# Substitutions in an antibody Fv against a DUF3263 protein

The starting design is an antibody Fv that meets its target mainly through the heavy-chain (HC) loops, with a smaller contribution from the light chain (LC). The target is a DUF3263 domain-containing protein from Actinomycetes.

Target sequence: MALSQLDLAVLAVERRTFRRRGEKEQAVRDELDLSATRYYQRLNALLDDPEALAADPVLVGRLRRLRDERTAGRDLDVGPAPRGQRDDRQDPPG

Starting Fv: VH: QVQLQQSGPELVKPGASVKISCKASGYTFTGFAMNWVKQRPGQGLEWIGRILIKYDVKNYSEKFKGKATLTADKSSSTAYMHLSSLTSVDSAVYFCARRGSYGGYSSDLYYWGQGTSVTVSS VL: DILLTQSPAILSVSPGERVSLSCRASQSVGSSLHWYQQRTNGSPRPLIKYANQLASGIPSRFSGSGSGTDFTLNINSVESEDIADYFCQQGFEDVRTFGAGTKLELK

This is the structural model for those sequences.
Amino acid sequence: MALSQLDLAVLAVERRTFRRRGEKEQAVRDELDLSATRYYQRLNALLDDPEALAADPVLVGRLRRLRDERTAGRDLDVGPAPRGQRDDRQDPPG
Amino acid sequence: QVQLQQSGPELVKPGASVKISCKASGYTFTGFAMNWVKQRPGQGLEWIGRILIKYDVKNYSEKFKGKATLTADKSSSTAYMHLSSLTSVDSAVYFCARRGSYGGYSSDLYYWGQGTSVTVSS
Amino acid sequence: DILLTQSPAILSVSPGERVSLSCRASQSVGSSLHWYQQRTNGSPRPLIKYANQLASGIPSRFSGSGSGTDFTLNINSVESEDIADYFCQQGFEDVRTFGAGTKLELK
């Protein structure tokens, strides 16, 4: 199945380097209009899609390995907390 | 401070097209989606769609596919909605809107433009 | 799409009365239900987010409750400035939907 434009945007976010805690999650919610929970659900499904592997074999291969290491219970720097859409409860100050 | 300034009222004939603008200021334009909402007189609000400005990704309510086209000009910080093949049911006020930014993801629409009235008359 | 049914369509009140506005969803939206106030010729104003969280700058006489499919907006003691239309909106799905609104008017 061909990748959607949003799928391509998810891959584009995954190609970026984020250096500060929460910076990636901020980009996801602001630029993609997705909660962290929905983003990672979408990313996980995308990693199993042959079209995603074809579009970027190096990135998708790397992300699959990282996912497999987390599933095996190895101590890695974990992804964002679940509940992103529920945790976004504040209006702008002022 | 976030402001969304929309273009002025439009009076058009059936079958014509219009393009409504929404100029954003007070924030990084490419950093947020822009949403569009329709309100007919005496009726409720209808979400038309949104554009993810940075990636030029568009999502539309099924009702508005083929009716509305969302675009943006990053250099002028302006979002646009084009409405085609206008009929009387397209007579409405159209709003652009952006979600709030503080503290995380929010699925509500916090910042609203002033609205653009479109009147389709024969 | 998730249908939001607001009731009543029109509510006539006197200043000082307590009012309750209903919004019912056709399927569960969890707590992703938001309320807006819209005065004549104005833009929608955020009022309540996520069922029960008061938006910035909104007076404490406003409150919200509910989850799943049944939601309520309360105004403890109506003031003349509260005369407006009130809309609910679900944000559970990517396609947002709004209710048809409740018009609050003076007797």
């Amino acid at each position: 199945m061909a990748l959607s434009q949003l799928d391509l945007a998810v891959l584009a976010v995954e190609r970026r380097t984020f250096r500060r805690r929460g910076e990636k999650e901020q980009a996801v919610r602001d630029e993609l209009d997705l909660s962290a929970t929905r983003y990672y659900q979408r990313l996980n499904a995308l990693l199993d899609d042959p079209e995603a592997l074809a579009a970027d074999p190096v990135l998708v291969g790397r992300l699959r390995r990282l996912r497999d290491e987390r599933t095996a219970g190895r101590d890695l720097d974990v992804g964002p907390a679940p509940r992103g859409q529920r945790d976004d409860r504040q209006d702008p100050p002022g | 401070q976030v402001q969304l300034q929309q273009s002025g009222p439009e009076l058009v004939k059936p079958g014509a097209s219009v393009k409504i603008s929404c100029k954003a200021s007070g924030y990084t334009f490419t950093g947020f989606a822009m949403n569009w909402v329709k309100q007919r007189p005496g009726q409720g609000l209808e979400w038309i769609g949104r554009i993810l400005i940075k990636y030029d990704v568009k999502n539309y309510s099924e009702k508005f596919k083929g009716k509305a086209t969302l675009t943006a000009d990053k250099s002028s910080s302006t979002a646009y909605m084009h409405l085609s093949s206008l009929t009387s049911v397209d007579s409405a006020v159209y709003f652009c809107a952006r979600r709030g930014s503080y503290g995380g993801y929010s699925s509500d629409l916090y910042y609203w433009g002033q609205g653009t009235s479109v009147t389709v008359s024969s | 799409d998730i249908l939001l049914t607001q009731s009543p369509a029109i509510l006539s009140v006197s200043p000082g009365e307590r009012v309750s506005l209903s919004c019912r969803a056709s399927q569960s939206v969890g707590s992703s239900l938001h309320w807006y106030q819209q005065r004549t010729n104005g833009s929608p104003r955020p009022l309540i987010k996520y069922a029960n969280q008061l938006a910035s700058g909104i007076p404490s006489r406003f409150s919200g409750s509910g989850s799943g499919t049944d939601f309520t907006l309360n105004i403890n003691s109506v003031e003349s400035e509260d005369i407006a239309d009130y809309f609910c909106q679900q944000g559970f799905e990517d396609v947002r939907t709004f209710g048809a609104g409740t018009k609050l008017e003076l007797k």

Numbering is sequential along each chain. Antibody residues are marked HC or LC, and unmarked residues belong to the target.

In CDR-H2, HC Tyr55 rests against Ala9, Ala12, Val13 and Leu32 and hydrogen bonds to Arg16 and Glu31. Nearby, HC Leu52 meets Leu32, and HC Val57 meets Gln5 and Leu6. HC Arg50 and LC Arg96 form salt bridges with Asp33, while HC Arg99 in CDR-H3 pairs with Asp30. HC Tyr105 lies along Arg29, Asp33, Leu34 and Ser35.

All structures and binding effects here are computed, and none has been tested by experiment. Each mutant is compared with the baseline, the best design up to that point.

## HC K54R and LC F92Y

Combining HC K54R with LC F92Y is predicted to boost binding. HC Lys54 lay against Glu31, and arginine adds a salt bridge there while remaining near the positive Arg16. Its longer reach may help. In CDR-L3, LC Tyr92 loses the backbone hydrogen bond to Arg38 and only grazes Gln90. The individual effects are unknown, and both substitutions enter the baseline.

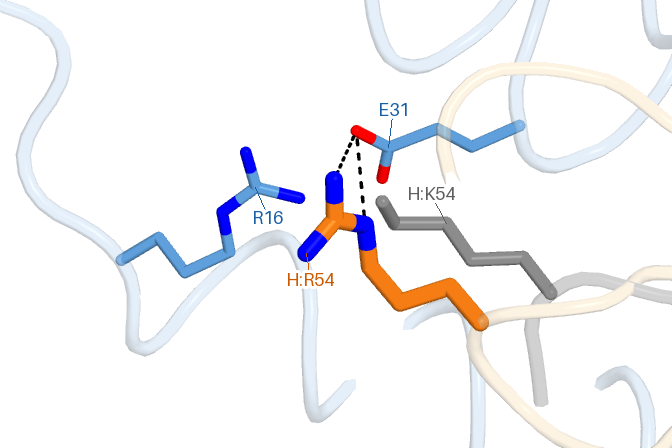
HC K54R is shown near Arg16 and Glu31, with the old side chain gray, the new one orange and target residues blue. In every panel, a dashed line is a polar contact in that particular model; the discussion ignores those that don't recur across predictions.

## HC Y55R and HC R99P

The mutant carrying HC Y55R and HC R99P is far inferior by the score. No reliable binding arrangement emerges, so only the former contacts can guide interpretation. Arginine puts a charge where HC Tyr55 covered a largely nonpolar patch, and proline cannot replace the salt bridge from HC Arg99 to Asp30. Either could be costly.

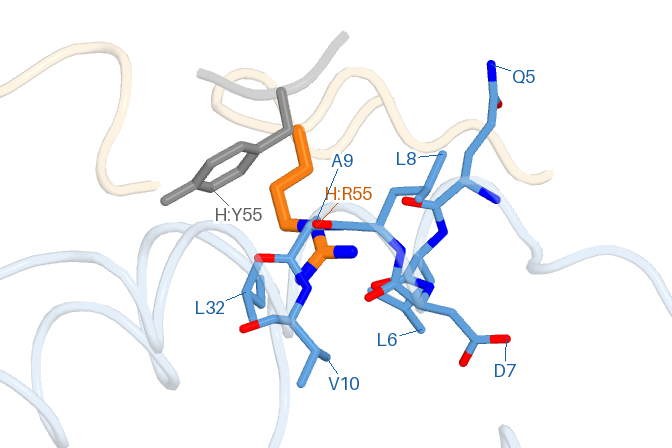
HC Y55R is overlaid on the earlier pose near Leu6, Ala9, Val10 and Leu32.

## HC R54V and LC E93L

HC R54V together with LC E93L is predicted to diminish binding sharply. HC Val54 still touches Glu31 but cannot form a salt bridge, while LC Leu93, at a previously noncontacting position, brushes Arg38. The Fv shifts, gaining contacts with Asp33 but losing those from HC Phe32 and HC Ala33 to Asp30. A basic residue may suit HC position 54 better.

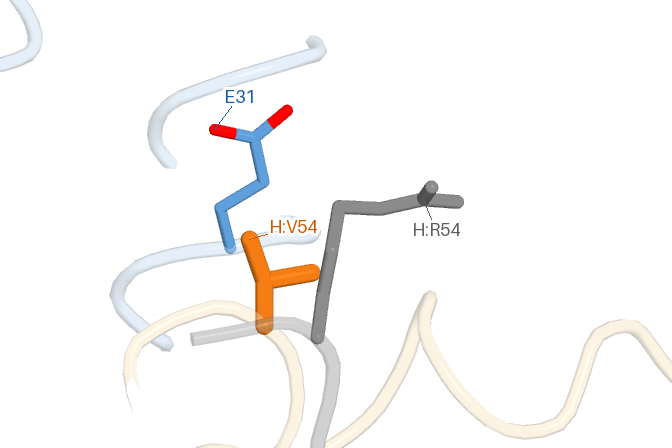
HC R54V is shown beside Glu31, with the old binder overlaid on the new pose.

## HC Y55I, LC D94T and LC R96D

With HC Y55I, LC D94T and LC R96D, the score is far inferior, and the placement of the Fv becomes uncertain. Isoleucine is nonpolar but lacks the ring and hydroxyl of HC Tyr55. LC Asp96 would face Asp33 with a like charge in place of a salt bridge. LC Asp94 had no persistent contact to lose.

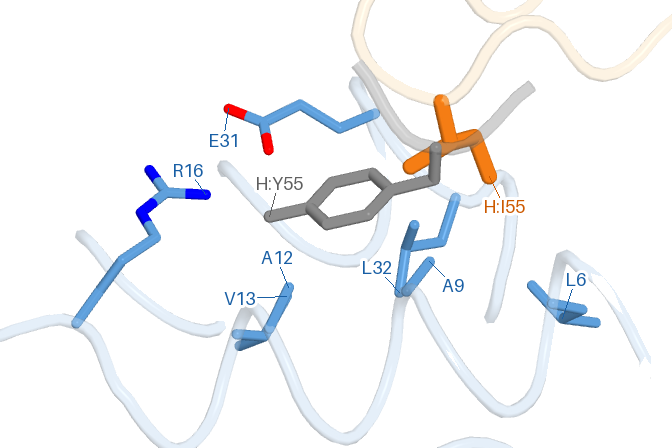
HC Y55I is shown with Ala9, Ala12, Val13, Arg16, Glu31 and Leu32.

## HC Y55K, LC G91P and LC R96P

A steep drop in binding is predicted for HC Y55K, LC G91P and LC R96P, which yield no dependable model of the complex. Lysine is a poor chemical match for the patch beneath HC Tyr55. The prolines may distort CDR-L3, where LC Gly91 skimmed Gln90 and LC Arg96 paired with Asp33.

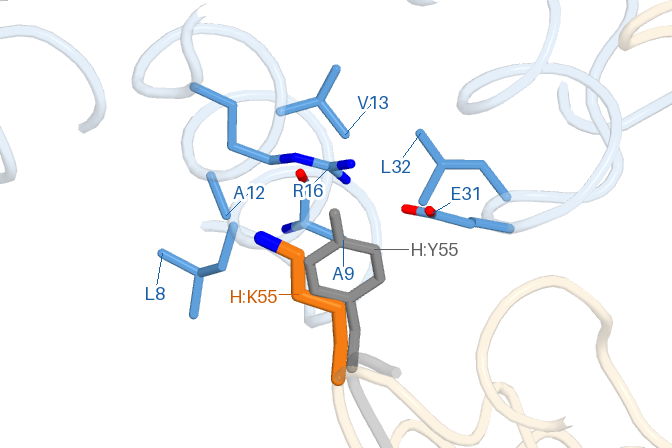
HC Y55K is overlaid on the earlier pose near Ala9, Ala12, Val13 and Leu32.

## HC R99N, HC Y105G and HC Y110Q

Changing CDR-H3 with HC R99N, HC Y105G and HC Y110Q gives a far inferior score and no trustworthy pose. Asparagine removes the charge facing Asp30. Glycine removes the HC Tyr105 ring, which covered Arg29 and Asp33 through Ser35, and its hydrogen bond to Gln90. HC Tyr110 made no lasting target contact.

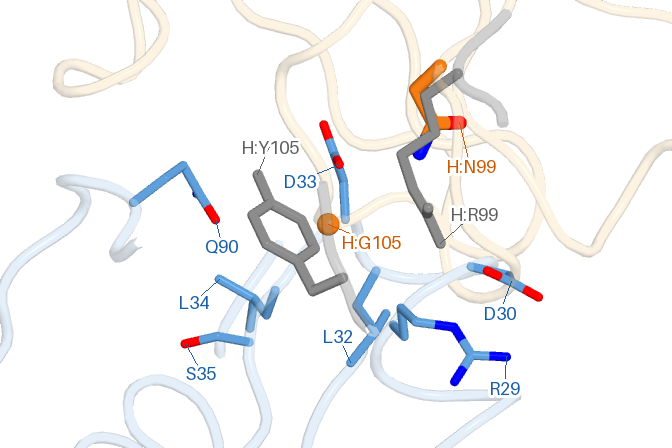
HC Y105G and HC R99N are overlaid on the earlier pose near Arg29, Asp30, Asp33 and Gln90.

## HC L52H and HC G104A

HC L52H paired with HC G104A is predicted to diminish binding greatly, leaving the pose unresolved. A rigid, polar histidine may fit poorly where HC Leu52 met Leu32. HC Gly104 had only a glancing contact with Arg29, although alanine could also restrict the loop's shape.

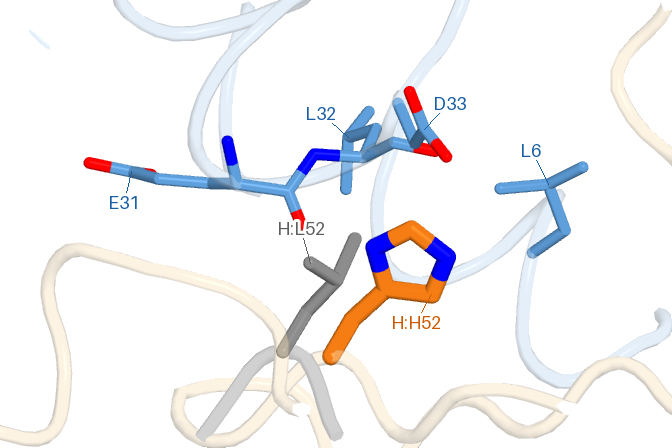
HC L52H is shown among Leu6, Glu31, Leu32 and Asp33.

## HC G104D and LC R96Y

The HC G104D, LC R96Y mutant proves far inferior by the score. LC Tyr96 offers Asp33 a hydrogen bond in place of the salt bridge. HC Asp104 finds no stable partner, even with Arg29 near that position before, and HC Tyr105 loses its packing on Asp33 through Ser35. Both lost charge pairing and an altered CDR-H3 may contribute.

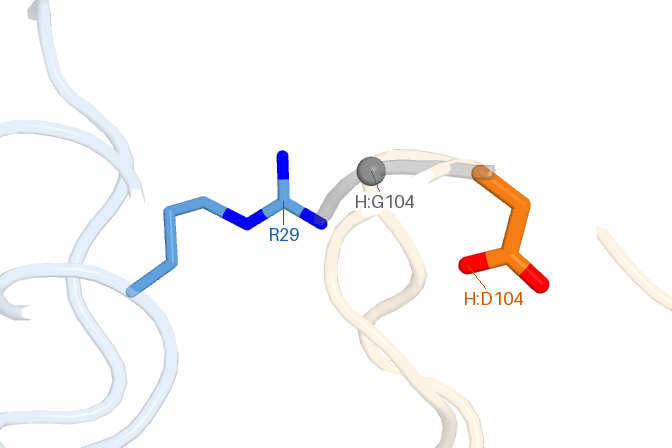
HC G104D is shown near Arg29, with the old binder overlaid on the new pose.

## HC G31K, HC R99E and HC Y105T

Together, HC G31K, HC R99E and HC Y105T are predicted to diminish binding severely. Lysine might seem suited to Asp30 and Glu31, which HC Gly31 lightly touched in CDR-H1, but no convincing complex emerges. Glutamate reverses the charge facing Asp30, and threonine offers much less surface than HC Tyr105.

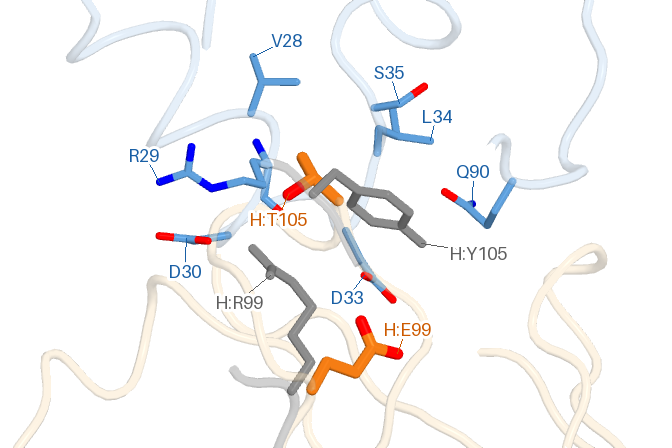
HC Y105T and HC R99E are overlaid on the earlier pose near Arg29, Asp30, Asp33 and Ser35.

## HC L52A, HC G103K and LC G91A

The combination of HC L52A, HC G103K and LC G91A is superior by the score. HC Ala52 still reaches Leu32. HC position 103 trades a light touch on Pro93 for one on Gln26, and LC Ala91 loses the faint contact with Gln90.

The Fv also repositions. HC Arg54 now packs against Arg16, HC Tyr55 packs against Glu31, and HC Ser101 hydrogen bonds to Gln26, while HC Tyr105 leaves Arg29, Asp33 and Leu34. The smaller alanine may permit this fit, but no substitution is tested alone. All three join the baseline.

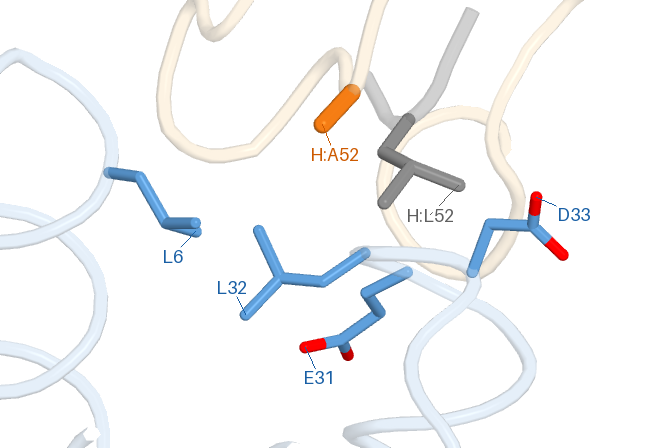
HC L52A is shown among Leu6, Glu31, Leu32 and Asp33.

## HC R99Q and LC E93D

HC R99Q with LC E93D is predicted to diminish binding. HC Gln99 hydrogen bonds to the Arg29 backbone but gives up the Asp30 salt bridge, and LC Asp93 only grazes Arg38. As the pose shifts, HC Ser101 loses its hydrogen bonds to Gln26 and Asp30. Removing the positive charge near Arg29 apparently fails to offset these losses.

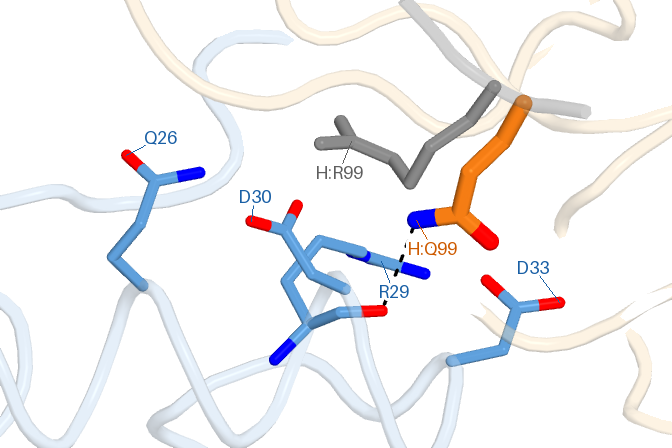
HC R99Q is shown with Gln26, Arg29, Asp30 and Asp33.

## HC G104S and LC Y92V

HC G104S and LC Y92V leave the score essentially unchanged, so the baseline stands. HC position 104 loses its backbone hydrogen bond to Gln26, and LC position 92 its weak contacts with Arg38 and Asp87. In the shifted pose, even the salt bridge from HC Arg99 to Asp30 disappears. New contacts from HC Tyr102 to Gln26, Arg29 and Asp30 may compensate.

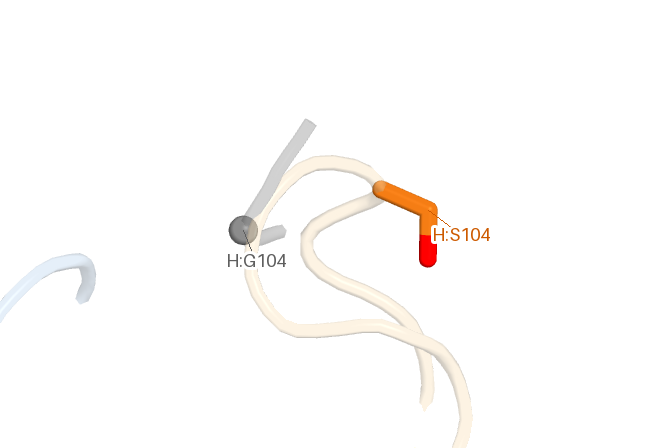
HC G104S is shown with the old binder overlaid on the new pose and no target residue close enough to draw.

## HC Y55K and LC S31N

For HC Y55K with LC S31N, the score is far inferior and no credible pose is found. LC Ser31 in CDR-L1 had no consistent target contact, so suspicion falls on losing the packing and hydrogen bonds of HC Tyr55. Every mutant replacing this tyrosine fares similarly, though each carries other substitutions.

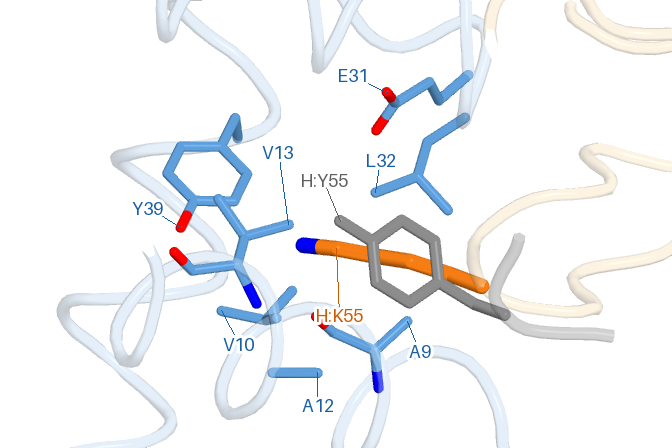
HC Y55K is overlaid on the earlier pose near Ala9, Ala12, Val13, Glu31 and Leu32.

## HC G31V and HC V57I

HC G31V plus HC V57I is predicted to diminish binding markedly. Their own contacts do not explain this: HC Val31 still skims Asp30 and Glu31, and HC Ile57 still meets Gln5 and Leu6. The added bulk may cause the accompanying shift, which separates HC Ala52 from Leu32 and breaks the HC Ser101 hydrogen bonds to Gln26 and Asp30.

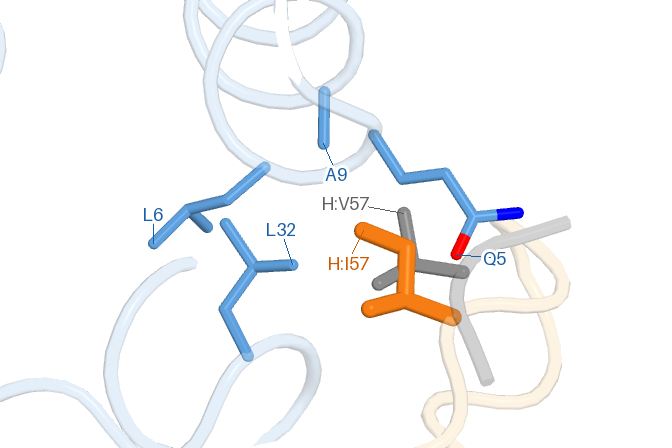
HC V57I is shown with Gln5, Leu6, Ala9 and Leu32.

## HC D56N, LC N52S and LC E93D

Little change in binding is predicted for HC D56N, LC N52S and LC E93D, and they are not retained. HC position 56 stays at the fringe of Gln5, and neither LC position engages the target. Elsewhere, LC Tyr50 gains contact with Gln90 while HC Gly104 loses its hydrogen bond to Gln26. Tolerance of LC E93D here suggests that HC R99Q caused the decline when they were paired.

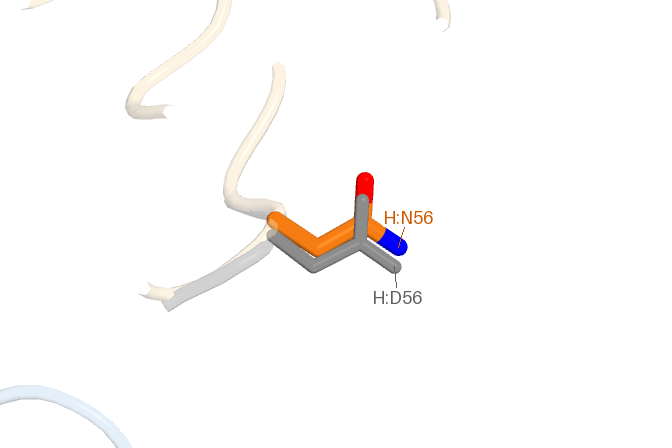
HC D56N is shown with no target residue close enough to draw.

## HC Y102K and LC Y50W

The mutant with HC Y102K and LC Y50W scores about level with the baseline, which is kept. The pose moves, and neither new side chain holds a target contact. HC Tyr102 had brushed Pro93, and LC Tyr50 in CDR-L2 had rested on Arg89. These contacts with the target's C-terminal tail therefore appear dispensable.

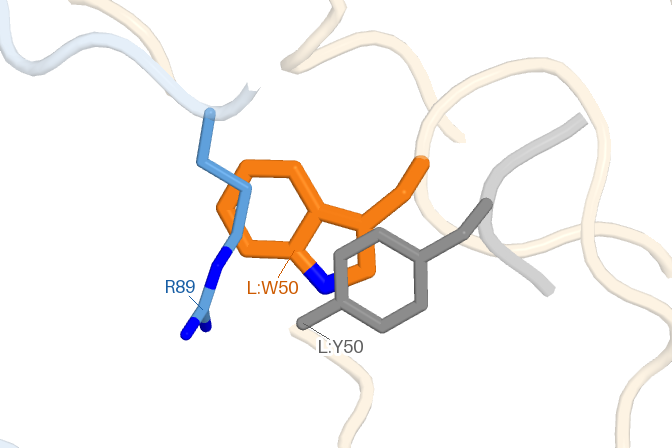
LC Y50W is shown near Arg89.

## HC R99S and LC Y92E

HC R99S combined with LC Y92E is inferior by the score. The short HC Ser99 loses both the packing on Arg29 and the salt bridge to Asp30. In the shifted pose, LC Glu92 makes a backbone hydrogen bond to Arg38 but no salt bridge. The result again suggests a preference for arginine at HC position 99.

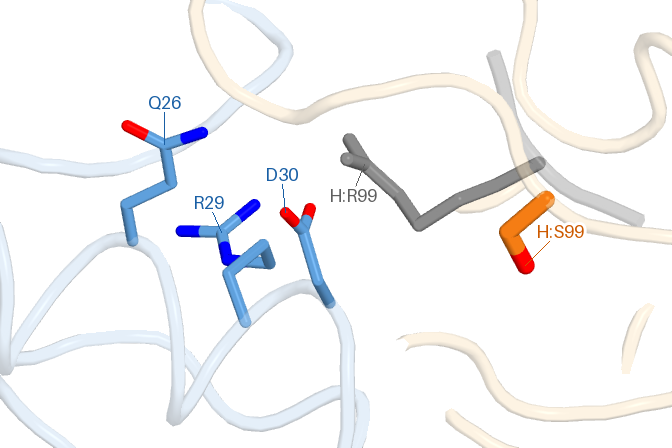
HC R99S is shown with Gln26, Arg29 and Asp30.

## HC F32R and LC Y50E

Introducing HC F32R and LC Y50E is predicted to diminish binding. HC Arg32 keeps the packing on Asp30 and adds a salt bridge, while LC Glu50 loses contact with Arg89 despite its opposite charge. The Fv shifts, removing HC Arg54's packing on Arg16 and HC Gly104's hydrogen bond to Gln26. An added salt bridge thus need not improve the whole interface.

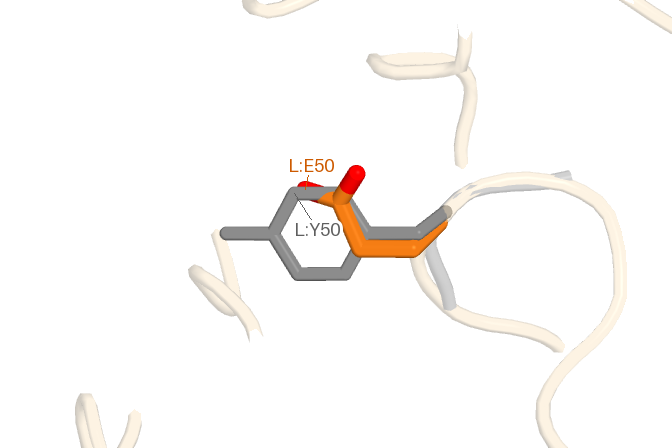
LC Y50E is shown with the old binder overlaid on the new pose and no target residue close enough to draw.

## The resulting design

The best design carries HC L52A, HC K54R, HC G103K, LC G91A and LC F92Y. It is far superior to the start by the score, and its interface is modeled with confidence.

Final Fv: VH: QVQLQQSGPELVKPGASVKISCKASGYTFTGFAMNWVKQRPGQGLEWIGRIAIRYDVKNYSEKFKGKATLTADKSSSTAYMHLSSLTSVDSAVYFCARRGSYKGYSSDLYYWGQGTSVTVSS VL: DILLTQSPAILSVSPGERVSLSCRASQSVGSSLHWYQQRTNGSPRPLIKYANQLASGIPSRFSGSGSGTDFTLNINSVESEDIADYFCQQAYEDVRTFGAGTKLELK

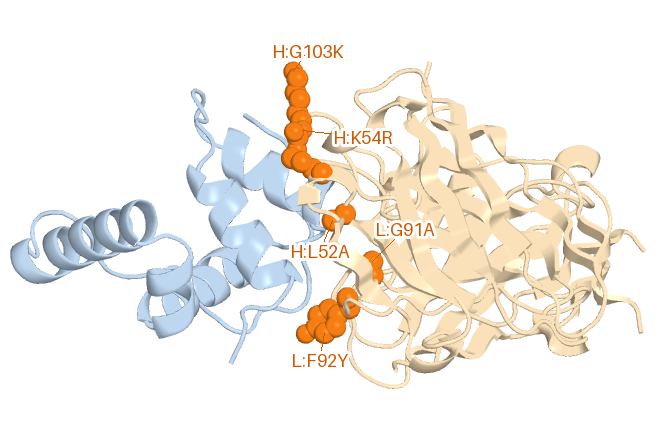
The final complex shows the target in pale blue, the binder in pale orange and side chains differing from the start as orange spheres.

## What the predictions favor

Because the substitutions come in groups, the preferences at individual positions are inferences. The clearest is tyrosine at HC position 55, with a ring for the helical patch of Ala9, Ala12, Val13 and Leu32 and a hydroxyl for Arg16 and Glu31. Around it, the predictions favor compact residues: HC Ala52 against Leu32, HC Val57 against Gln5 and Leu6, and HC Gly31 beside Asp30 and Glu31.

The target's acidic stretch calls for arginines. HC Arg99 pairs with Asp30, HC Arg54 with Glu31, and both LC Arg96 and the never-varied HC Arg50 with Asp33. HC Phe32 and the HC Ala33 backbone also engage Asp30, HC Ser101 hydrogen bonds to Gln26 and Asp30, and LC Asp94 pairs with Arg38. Contacts with the C-terminal tail seem less important.

The predictions argue against replacing HC Tyr55, neutralizing or reversing the charges at HC positions 54 and 99 and LC position 96, or adding bulk around the small residues that flank this core.